# Changes to a nanobody interface on a BrnT family toxin

The surface covered by the nanobody combined a helical stretch, adjoining loops and parts of nearby strands, and was rich in histidine and arginine. It belonged to a BrnT family toxin from the Terrabacteria group, whose sequence here may represent a single domain. All structures were predicted, and effects on binding were computed from them rather than measured.

Target sequence: MEFDWDDANTEHIARHAVHPEEAEEAVTDPDRVGAPAYHAQNGERRQAITGQTEDGRLLTVILTRRDDLLRVITARDASESERRAYRR

Starting nanobody (VHH): QVQLVEYGGGSVQAGGYLRLSCVASGSNFSLLNMGWYRQAPGKERELVASISSGGYTYYADSVKGRFTISRDNAKNTVYLQMNSLKPEDTAVYYCAANGLDDIDNLYWGQGTQVTVSS

A model of the two together, with the target as the first chain:
């Protein structure tokens, strides 16, 4: 699984104190939960994944697929409802 | 609607220290992700440090080990402790905030000048 990182998305998730490594860990968490795919205003297909980092931080990561790479659109701490969904 | 006011800017000699504070009003502070940005003359504004509502932190490589971000939710305040200051830290420092689900909507303070002379 390969990710598409550049300065733009790396700096965007830094607003939420999230490092690229943490976002990747959450996305690859075997116990991750996902929401159905949806379309952004520009028509881009996006998916939300809630997963746990190696240090136990729960993140929600918004992704899109570009070619054969996963691009993180944003990543932030999971909301209370997203945490409940993860713990089911 | 969040209003942010920065305090603590000023002039110091290289090797000195300053502590910036940013007081937030108009929203539930404990739910905000807070950050400090800076902009030097002729340069683009850059993120210096951020702290999530859950207390996780991020630091730009240029300030790691010298700057510390912290928050006090009882006082609706985020701090930036700046140690071992260098002339290249000279900039206007801006406080910024956004919520967990409001990723495109940053609120900005007016900025406070930090000047580090050699």
């Amino acid at each position: 699984m390969e990710f598409d990182w550049d300065d733009a998305n790396t700096e965007h998730i830094a607003r939420h104190a999230v490092h690229p490594e943490e976002a990747e860990e959450a996305v690859t968490d075997p116990d991750r939960v996902g929401a159905p795919a949806y379309h952004a205003q520009n028509g881009e297909r996006r998916q939300a994944i809630t997963g746990q980092t190696e240090d136990g931080r729960l993140l929600t990561v918004i992704l899109t697929r570009r070619d054969d790479l996963l691009r993180v659109i944003t990543a932030r701490d999971a909301s209370e409802s997203e945490r409940r969904a993860y713990r089911r | 609607q969040v209003q942010l006011v920065e305090y603590g800017g000023g002039s110091v000699q290289a090797g000195g220290y300053l502590r910036l504070s940013c007081v937030a009003s108009g929203s539930n502070f404990s739910l905000l992700n807070m950050g400090w940005y800076r902009q030097a003359p002729g340069k683009e504004r850059e993120l210096v440090a951020s702290i999530s509502s859950g207390g996780y932190t991020y630091y730009a490589d240029s300030v790691k080990g010298r700057f510390t971000i912290s928050r006090d939710n009882a006082k609706n305040t985020v701090y930036l402790q700046m140690n071992s200051l260098k002339p290249e830290d000279t900039a206007v420092y801006y406080c910024a905030a956004n919520g967990l689900d409001d990723i495109d909507n940053l609120y900005w303070g007016q900025g406070t000048q930090v000047t580090v002379s050699s």

Residues are numbered sequentially along each chain, not by an antibody scheme. Each step altered the nanobody and was compared with the template, the best design up to that point.

## CDR2 and CDR3 against the target's arginines and Asp77

Step 1 changed Tyr56 to Lys in CDR2 and Leu106 to Tyr in CDR3, and was predicted to destabilize the complex severely. The original residues had rested against the target's Arg57 and Arg15, respectively, whereas the variant could not be placed reliably. Lysine may have been repelled by Arg57, although the two changes were not separated. The starting design remained the template.

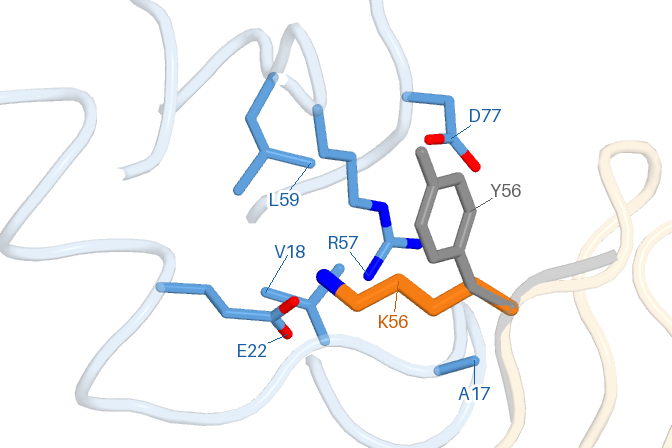
Tyr56 to Lys laid onto the earlier pose near the target's Arg57 and Asp77, with the old side chain gray, the new one orange and target residues blue. Here and below, any dashes link polar atoms that lie close in one sampled model; the text counts only contacts that most of the models share.

In step 2, Leu100 to Pro in CDR3 gave a predicted gain and entered the template. The leucine backbone had hydrogen-bonded to the target's Arg76, which proline only grazed, and the nanobody's Asn33 lost its bond to the target's His16. These contacts did not explain the gain, but proline may have stiffened the loop in a useful shape.

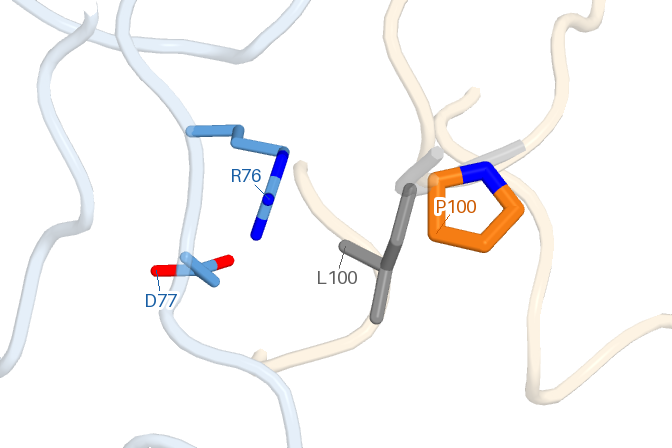
Leu100 to Pro beside the target's Arg76 and Asp77.

Step 3, Ser52 to Arg in CDR2, sharply decreased predicted affinity and was discarded. Serine had hydrogen-bonded to the target's Asp77, but with arginine no dependable binding arrangement emerged. Although its charge complemented the aspartate, the long side chain probably lacked room.

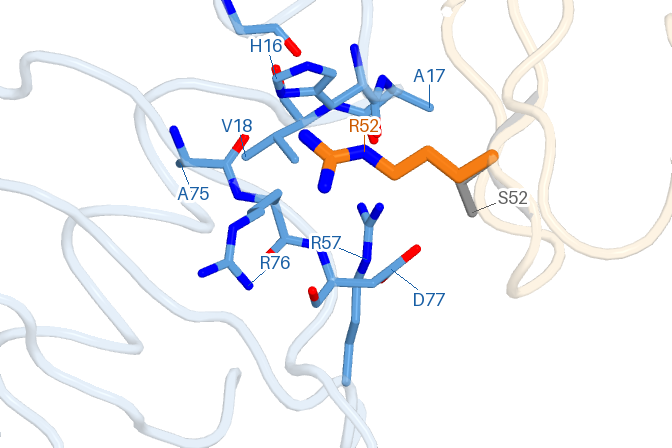
Ser52 to Arg laid onto the earlier pose among the target's His16, Ala17, Arg57 and Asp77.

## CDR2 over the target's Ala14, Ala17 and His19

Changing Thr57 to Leu and Tyr58 to Leu in step 4 was computed to be unfavorable, so the template stood. Position 57 still only brushed the target's Ala17 and His19, while Leu58 lay against Ala14, Ala17 and His19 as tyrosine had. The nanobody's Asn33 gained contact with the target's His16. A flat ring at 58 may cover this patch better than a branched chain, though Leu57 could also have contributed.

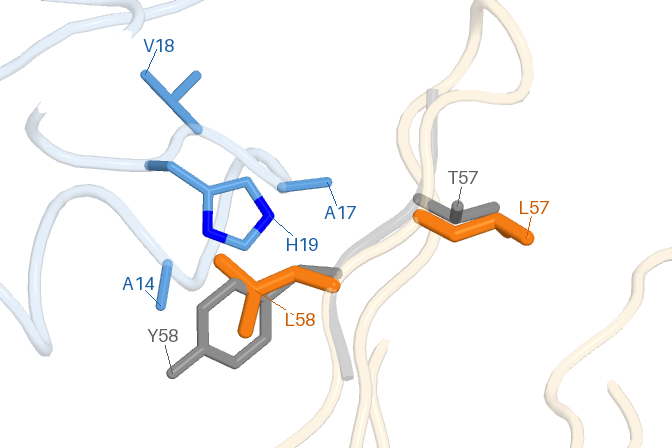
Thr57 to Leu and Tyr58 to Leu beside the target's Ala14, Ala17 and His19.

## CDR3 between the target's helix and strands

Step 5 changed Ile103 to Asp and was predicted to stabilize the complex, making this variant the template. Neither residue touched the target consistently, so contacts offered no explanation. Replacing an exposed hydrophobic group, or adding negative charge near a basic surface, may have helped.

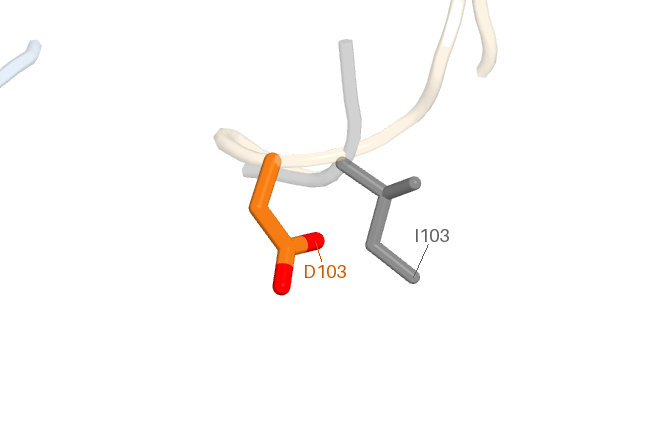
Ile103 to Asp, with no target residue close enough to be drawn.

A large predicted loss followed step 6, Ser53 to Tyr in CDR2 with Asp102 to Ile in CDR3, and neither was kept. Serine had scarcely reached the target's Asp77; tyrosine leaned on it and hydrogen-bonded to the backbone of Ala78. Isoleucine traded aspartate's hydrogen bonds to the target's His12 and Thr74 for packing against Ile62, Thr74 and Arg76. Either the bulk at 53 or the lost polarity at 102 might have outweighed the new contacts.

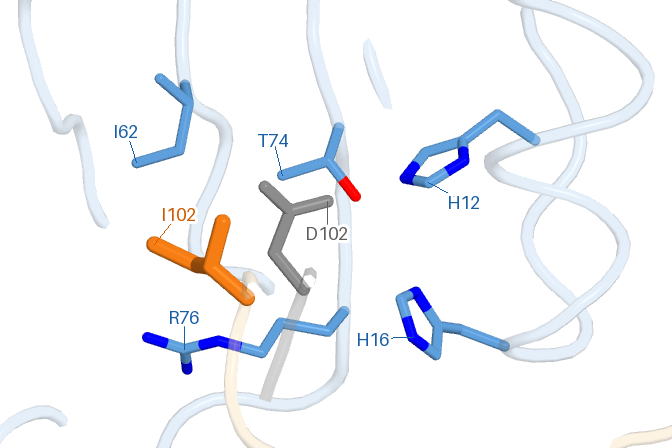
Asp102 to Ile among the target's His12, Ile62, Thr74 and Arg76.

Predicted affinity decreased with Asn98 to Trp in step 7, which was set aside. Asparagine had hydrogen-bonded to the target's His16. Tryptophan instead lay against Arg15 and bonded to its backbone, while the nanobody's Asn33 recovered its bond to His16. Aromatic rings often pair well with arginine, but this one may have been too large for the position.

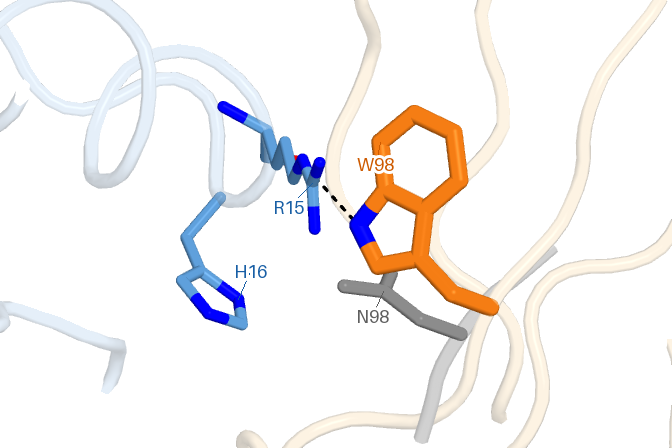
Asn98 to Trp beside the target's Arg15 and His16.

Step 8, Pro100 to Glu, left predicted affinity about level, and proline stayed. Glutamate made fuller contact with the target's Arg76 and hydrogen-bonded to the backbone of Asp77, but also approached that residue's negative charge, so attraction and repulsion may have cancelled. Elsewhere, the nanobody's Asp103 reached the target's Arg15 and His16, and Asn33 replaced Asn98 as the nanobody's hydrogen-bond partner for His16.

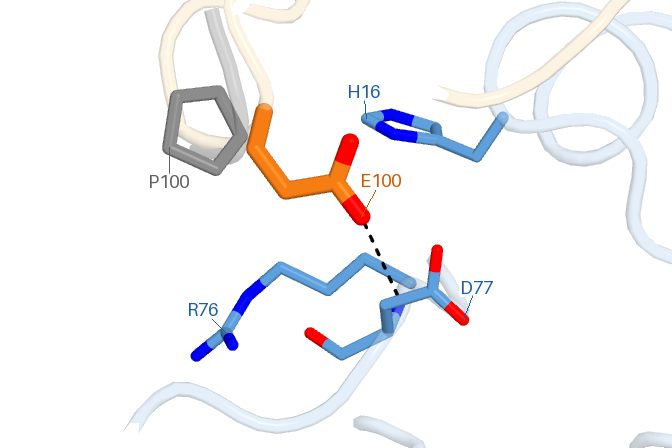
Pro100 to Glu near the target's His16, Arg76 and Asp77.

Leu106 to Phe, in step 9, was computed to be neutral and was not adopted. Both side chains rested on the target's Arg15, suggesting that a larger hydrophobic group added little. The target's His16 exchanged its bond with the nanobody's Asn98 for bonds with Asn33 and Asp102.

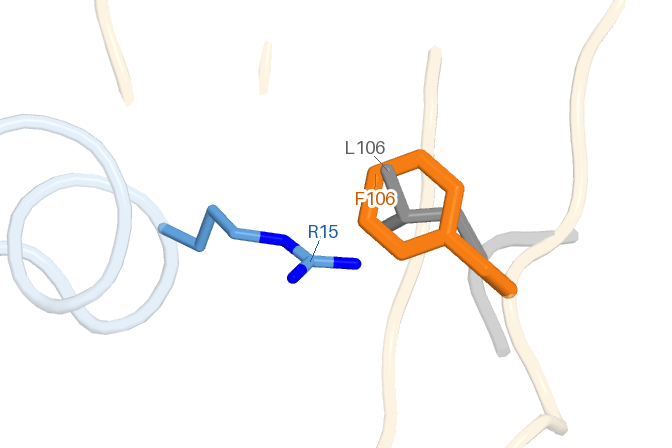
Leu106 to Phe beside the target's Arg15.

Step 10 combined Asn98 to Phe with Asp101 to Tyr; predicted affinity increased, and both joined the template. Phenylalanine gave up the hydrogen bond to the target's His16, which the nanobody's Asn33 took over, and packed against Arg15. Asp101 had only skimmed the target's His16 and Arg76, whereas tyrosine settled against Arg76 and Ser79. Each ring thus met an arginine, a plausible source of the gain, though their shares were unknown.

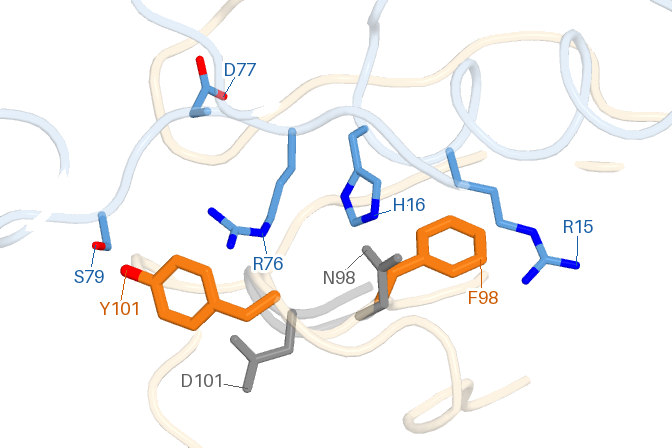
Asn98 to Phe and Asp101 to Tyr with the target's Arg15, His16, Arg76 and Ser79.

## CDR1 and CDR2 around the target's His16 and Arg57

In step 11, Asn33 to Asp in CDR1 and Asp102 to Asn in CDR3 were together computed to be favorable and were carried forward. Asp33 kept the hydrogen bond to the target's His16 and added packing against it, despite lying near the like-charged Asp77. Position 102 had no persistent contact before or after. The nanobody's Gly54 gained a backbone bond to the target's Asp77, while Tyr101 lost its packing. A carboxylate may suit the histidine better than an amide, but neither change was tested alone.

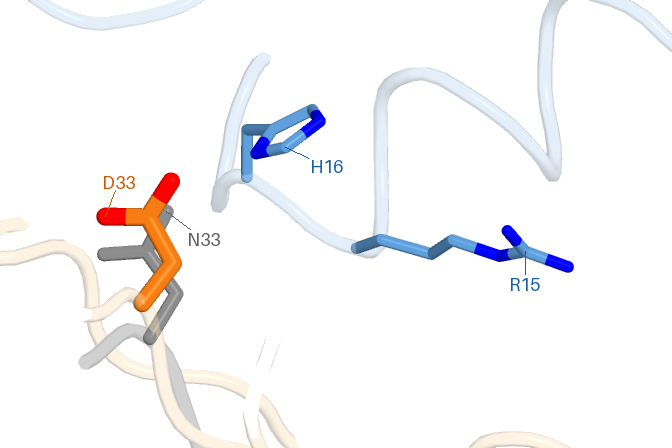
Asn33 to Asp beside the target's Arg15 and His16.

Step 12, Tyr56 to Met, produced a large predicted loss, and tyrosine was retained. Methionine still lay against the target's Arg57, but the bond between the nanobody's Gly54 and the target's Asp77 disappeared. The contacts did not fully explain so large an effect; a flexible, nonpolar chain may partner the arginine poorly.

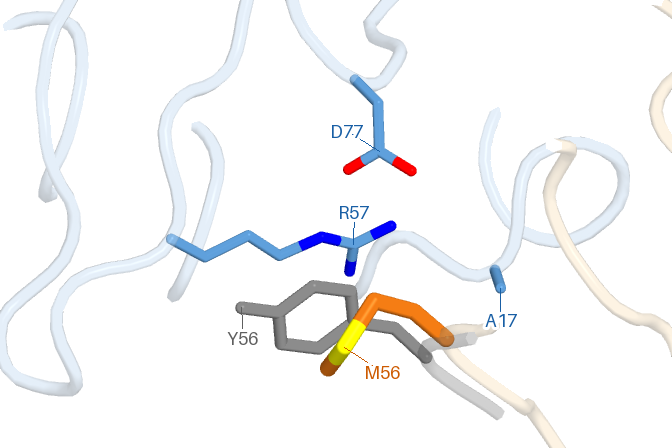
Tyr56 to Met near the target's Ala17, Arg57 and Asp77.

Ser52 to Asn and Ser53 to Thr, in step 13, were predicted to destabilize the complex strongly and were dropped. Asn52 preserved the bond to the target's Asp77, added one to the backbone of His16 and pressed on Ala17; Thr53 lost serine's faint contact with Asp77. The nanobody's Tyr37 reached the target's Glu11 and its Tyr56 met Asp77, but Asp33 no longer packed on His16 and Gly54 lost its bond. This rearrangement suggested that the larger side chains had shifted the fit.

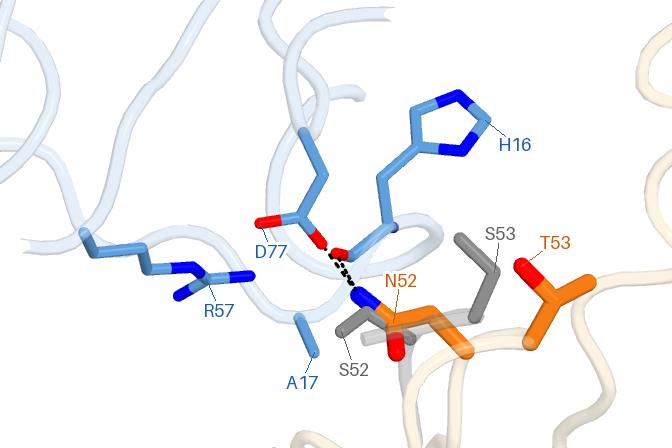
Ser52 to Asn and Ser53 to Thr near the target's His16, Ala17 and Asp77.

Step 14 paired Tyr56 to Asn with Tyr58 to Trp and made no appreciable difference to predicted affinity, leaving the template unchanged. Asparagine maintained contact with the target's Arg57 and added a hydrogen bond, while tryptophan covered the same Ala14, Ala17 and His19 patch. The nanobody's Tyr101 returned to the target's Arg76 and Ser79. A polar group may substitute for the ring at 56, unless Trp58 masked a loss.

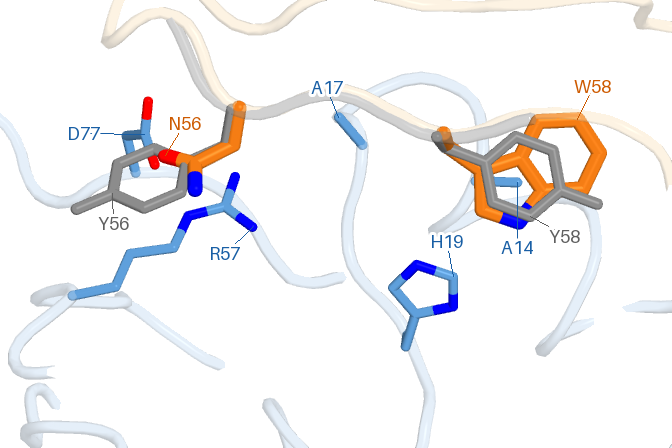
Tyr56 to Asn and Tyr58 to Trp with the target's Ala14, Ala17, His19 and Arg57.

## CDR2 and CDR3 along the target's helix

Predicted affinity fell steeply in step 15, with Ser50 to Lys and Phe98 to Leu, and both were rejected. Ser50 had hydrogen-bonded to the backbone of the target's Ala14 and Ala17, and Phe98 had lain against Arg15. The variant yielded no reliable placement. Lysine was probably hard to accommodate so close to the target's backbone, though losing the ring may also have mattered.

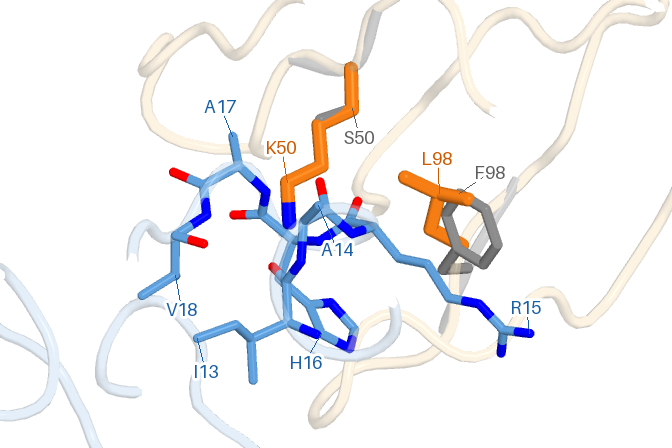
Ser50 to Lys and Phe98 to Leu laid onto the earlier pose near the target's Ala14, Arg15 and Ala17.

Step 16, Gly99 to Asp with Leu106 to Glu, brought a predicted gain and became the template. Neither original residue had a lasting contact by then. Asp99 lightly touched the target's His16, and Glu106 formed a salt bridge with Arg15. The nanobody's Pro100 also gained packing on the target's Arg76, as did Tyr101 on Arg76 and Ser79. Charge complementarity was a likely explanation, without either change being isolated.

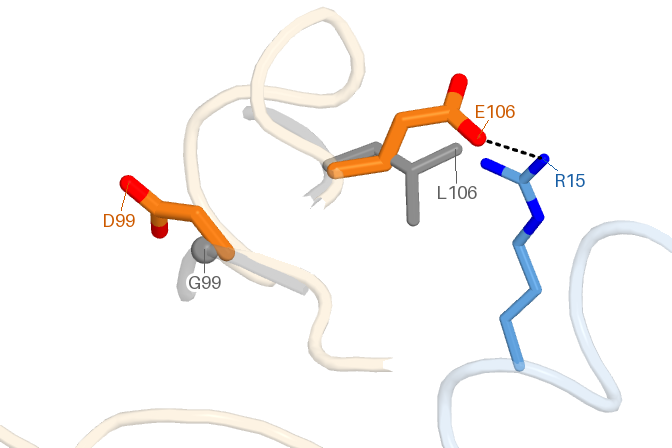
Gly99 to Asp and Leu106 to Glu with the target's Arg15.

Phe98 to Gln and Asp103 to Tyr, in step 17, were computed to be highly unfavorable and were not kept. Glutamine still touched the target's Arg15, but without an aromatic face. Asp103, which now packed against and hydrogen-bonded to the target's His12, gave way to a tyrosine resting on Thr74. The nanobody's Ser50 gained a bond to the backbone of the target's Ala17. Removing the ring at 98 or adding bulk at 103 could each have been responsible.

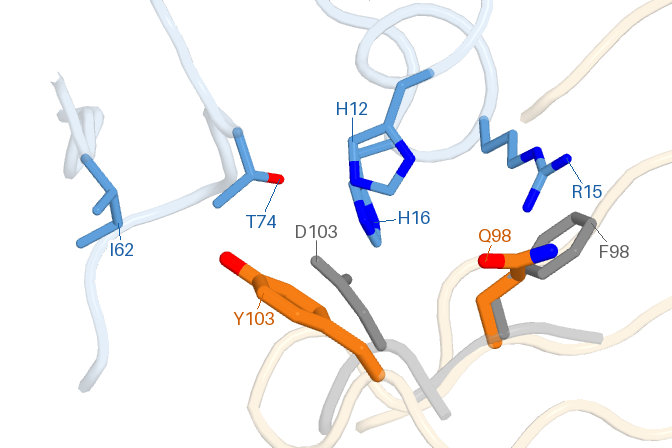
Phe98 to Gln and Asp103 to Tyr near the target's His12, Arg15 and Thr74.

## Hydrogen bonds to the target's Asp77 and His12

Step 18 changed Ser52 to Ala with essentially no predicted effect, and serine remained. Alanine only brushed the target's His16, Ala17, Arg57 and Asp77, and the bonds to Asp77 from the nanobody's positions 52 and 54 both vanished. Given the arginine and asparagine variants, small size appeared to matter more here than hydrogen bonding.

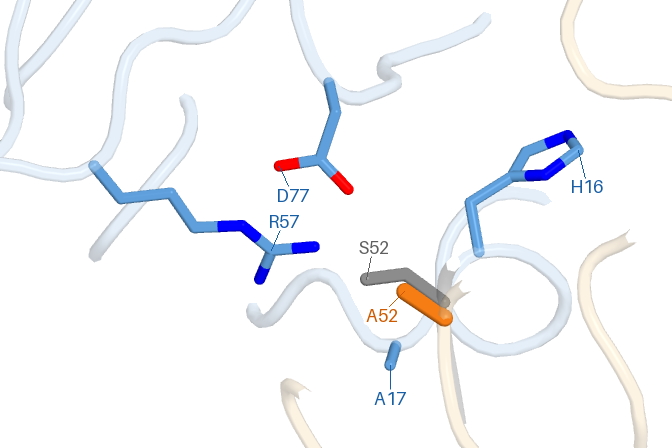
Ser52 to Ala among the target's His16, Ala17, Arg57 and Asp77.

Asp103 to Ser, in step 19, was computed to be neither favorable nor unfavorable, and aspartate stayed. Serine lost the hydrogen bond and packing with the target's His12 and formed no stable replacement. That contact, and the charge, therefore seemed dispensable. The position may simply prefer a small polar residue to isoleucine or tyrosine.

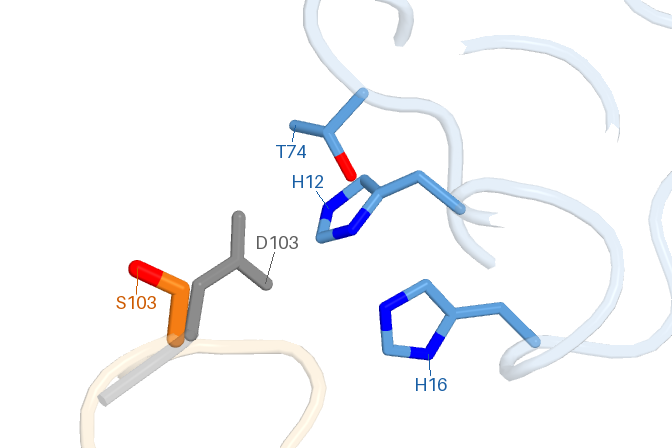
Asp103 to Ser near the target's His12, His16 and Thr74.

## The interface as a whole

The best design was the template from step 16, with a confidently modelled interface and a large predicted gain over the start. It carried Asp33, Phe98, Asp99, Pro100, Tyr101, Asn102, Asp103 and Glu106.

Final nanobody: QVQLVEYGGGSVQAGGYLRLSCVASGSNFSLLDMGWYRQAPGKERELVASISSGGYTYYADSVKGRFTISRDNAKNTVYLQMNSLKPEDTAVYYCAAFDPYNDDNEYWGQGTQVTVSS

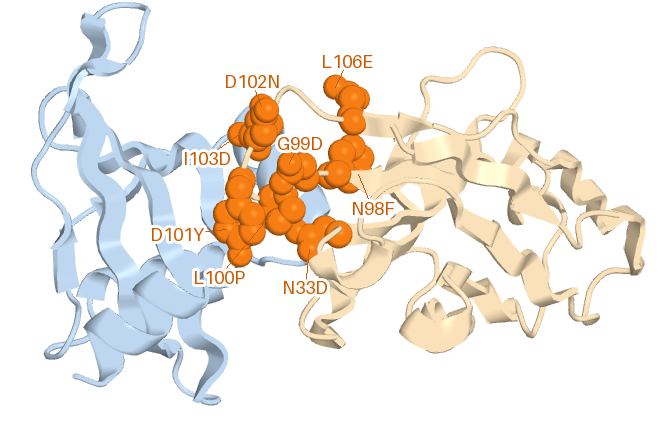
The final complex, with the target pale blue, the nanobody pale orange and side chains that differ from the start shown as orange spheres.

The predictions favored meeting the target's basic residues with aromatic and acidic side chains. On the nanobody, this meant Phe98 and Glu106 at the target's Arg15, Tyr101 and Pro100 at Arg76, and Asp33 at His16, although all but proline arrived in paired changes. Position 103, near the target's His12, did best with a small polar residue.

In CDR2, the predictions favored small residues at 50, 52 and 53, an aromatic ring at 58 over the target's Ala14, Ala17 and His19, and tyrosine at 56 against Arg57, with asparagine tolerated alongside Trp58. The unchanged framework residue Leu47 also rested on the target's Ala14. The predictions argued against methionine at 56, tryptophan at 98 and added bulk around 50 to 53, even where it made new contacts. Lysine and arginine in CDR2 also appeared best avoided, since no variant carrying one could be placed reliably on this surface.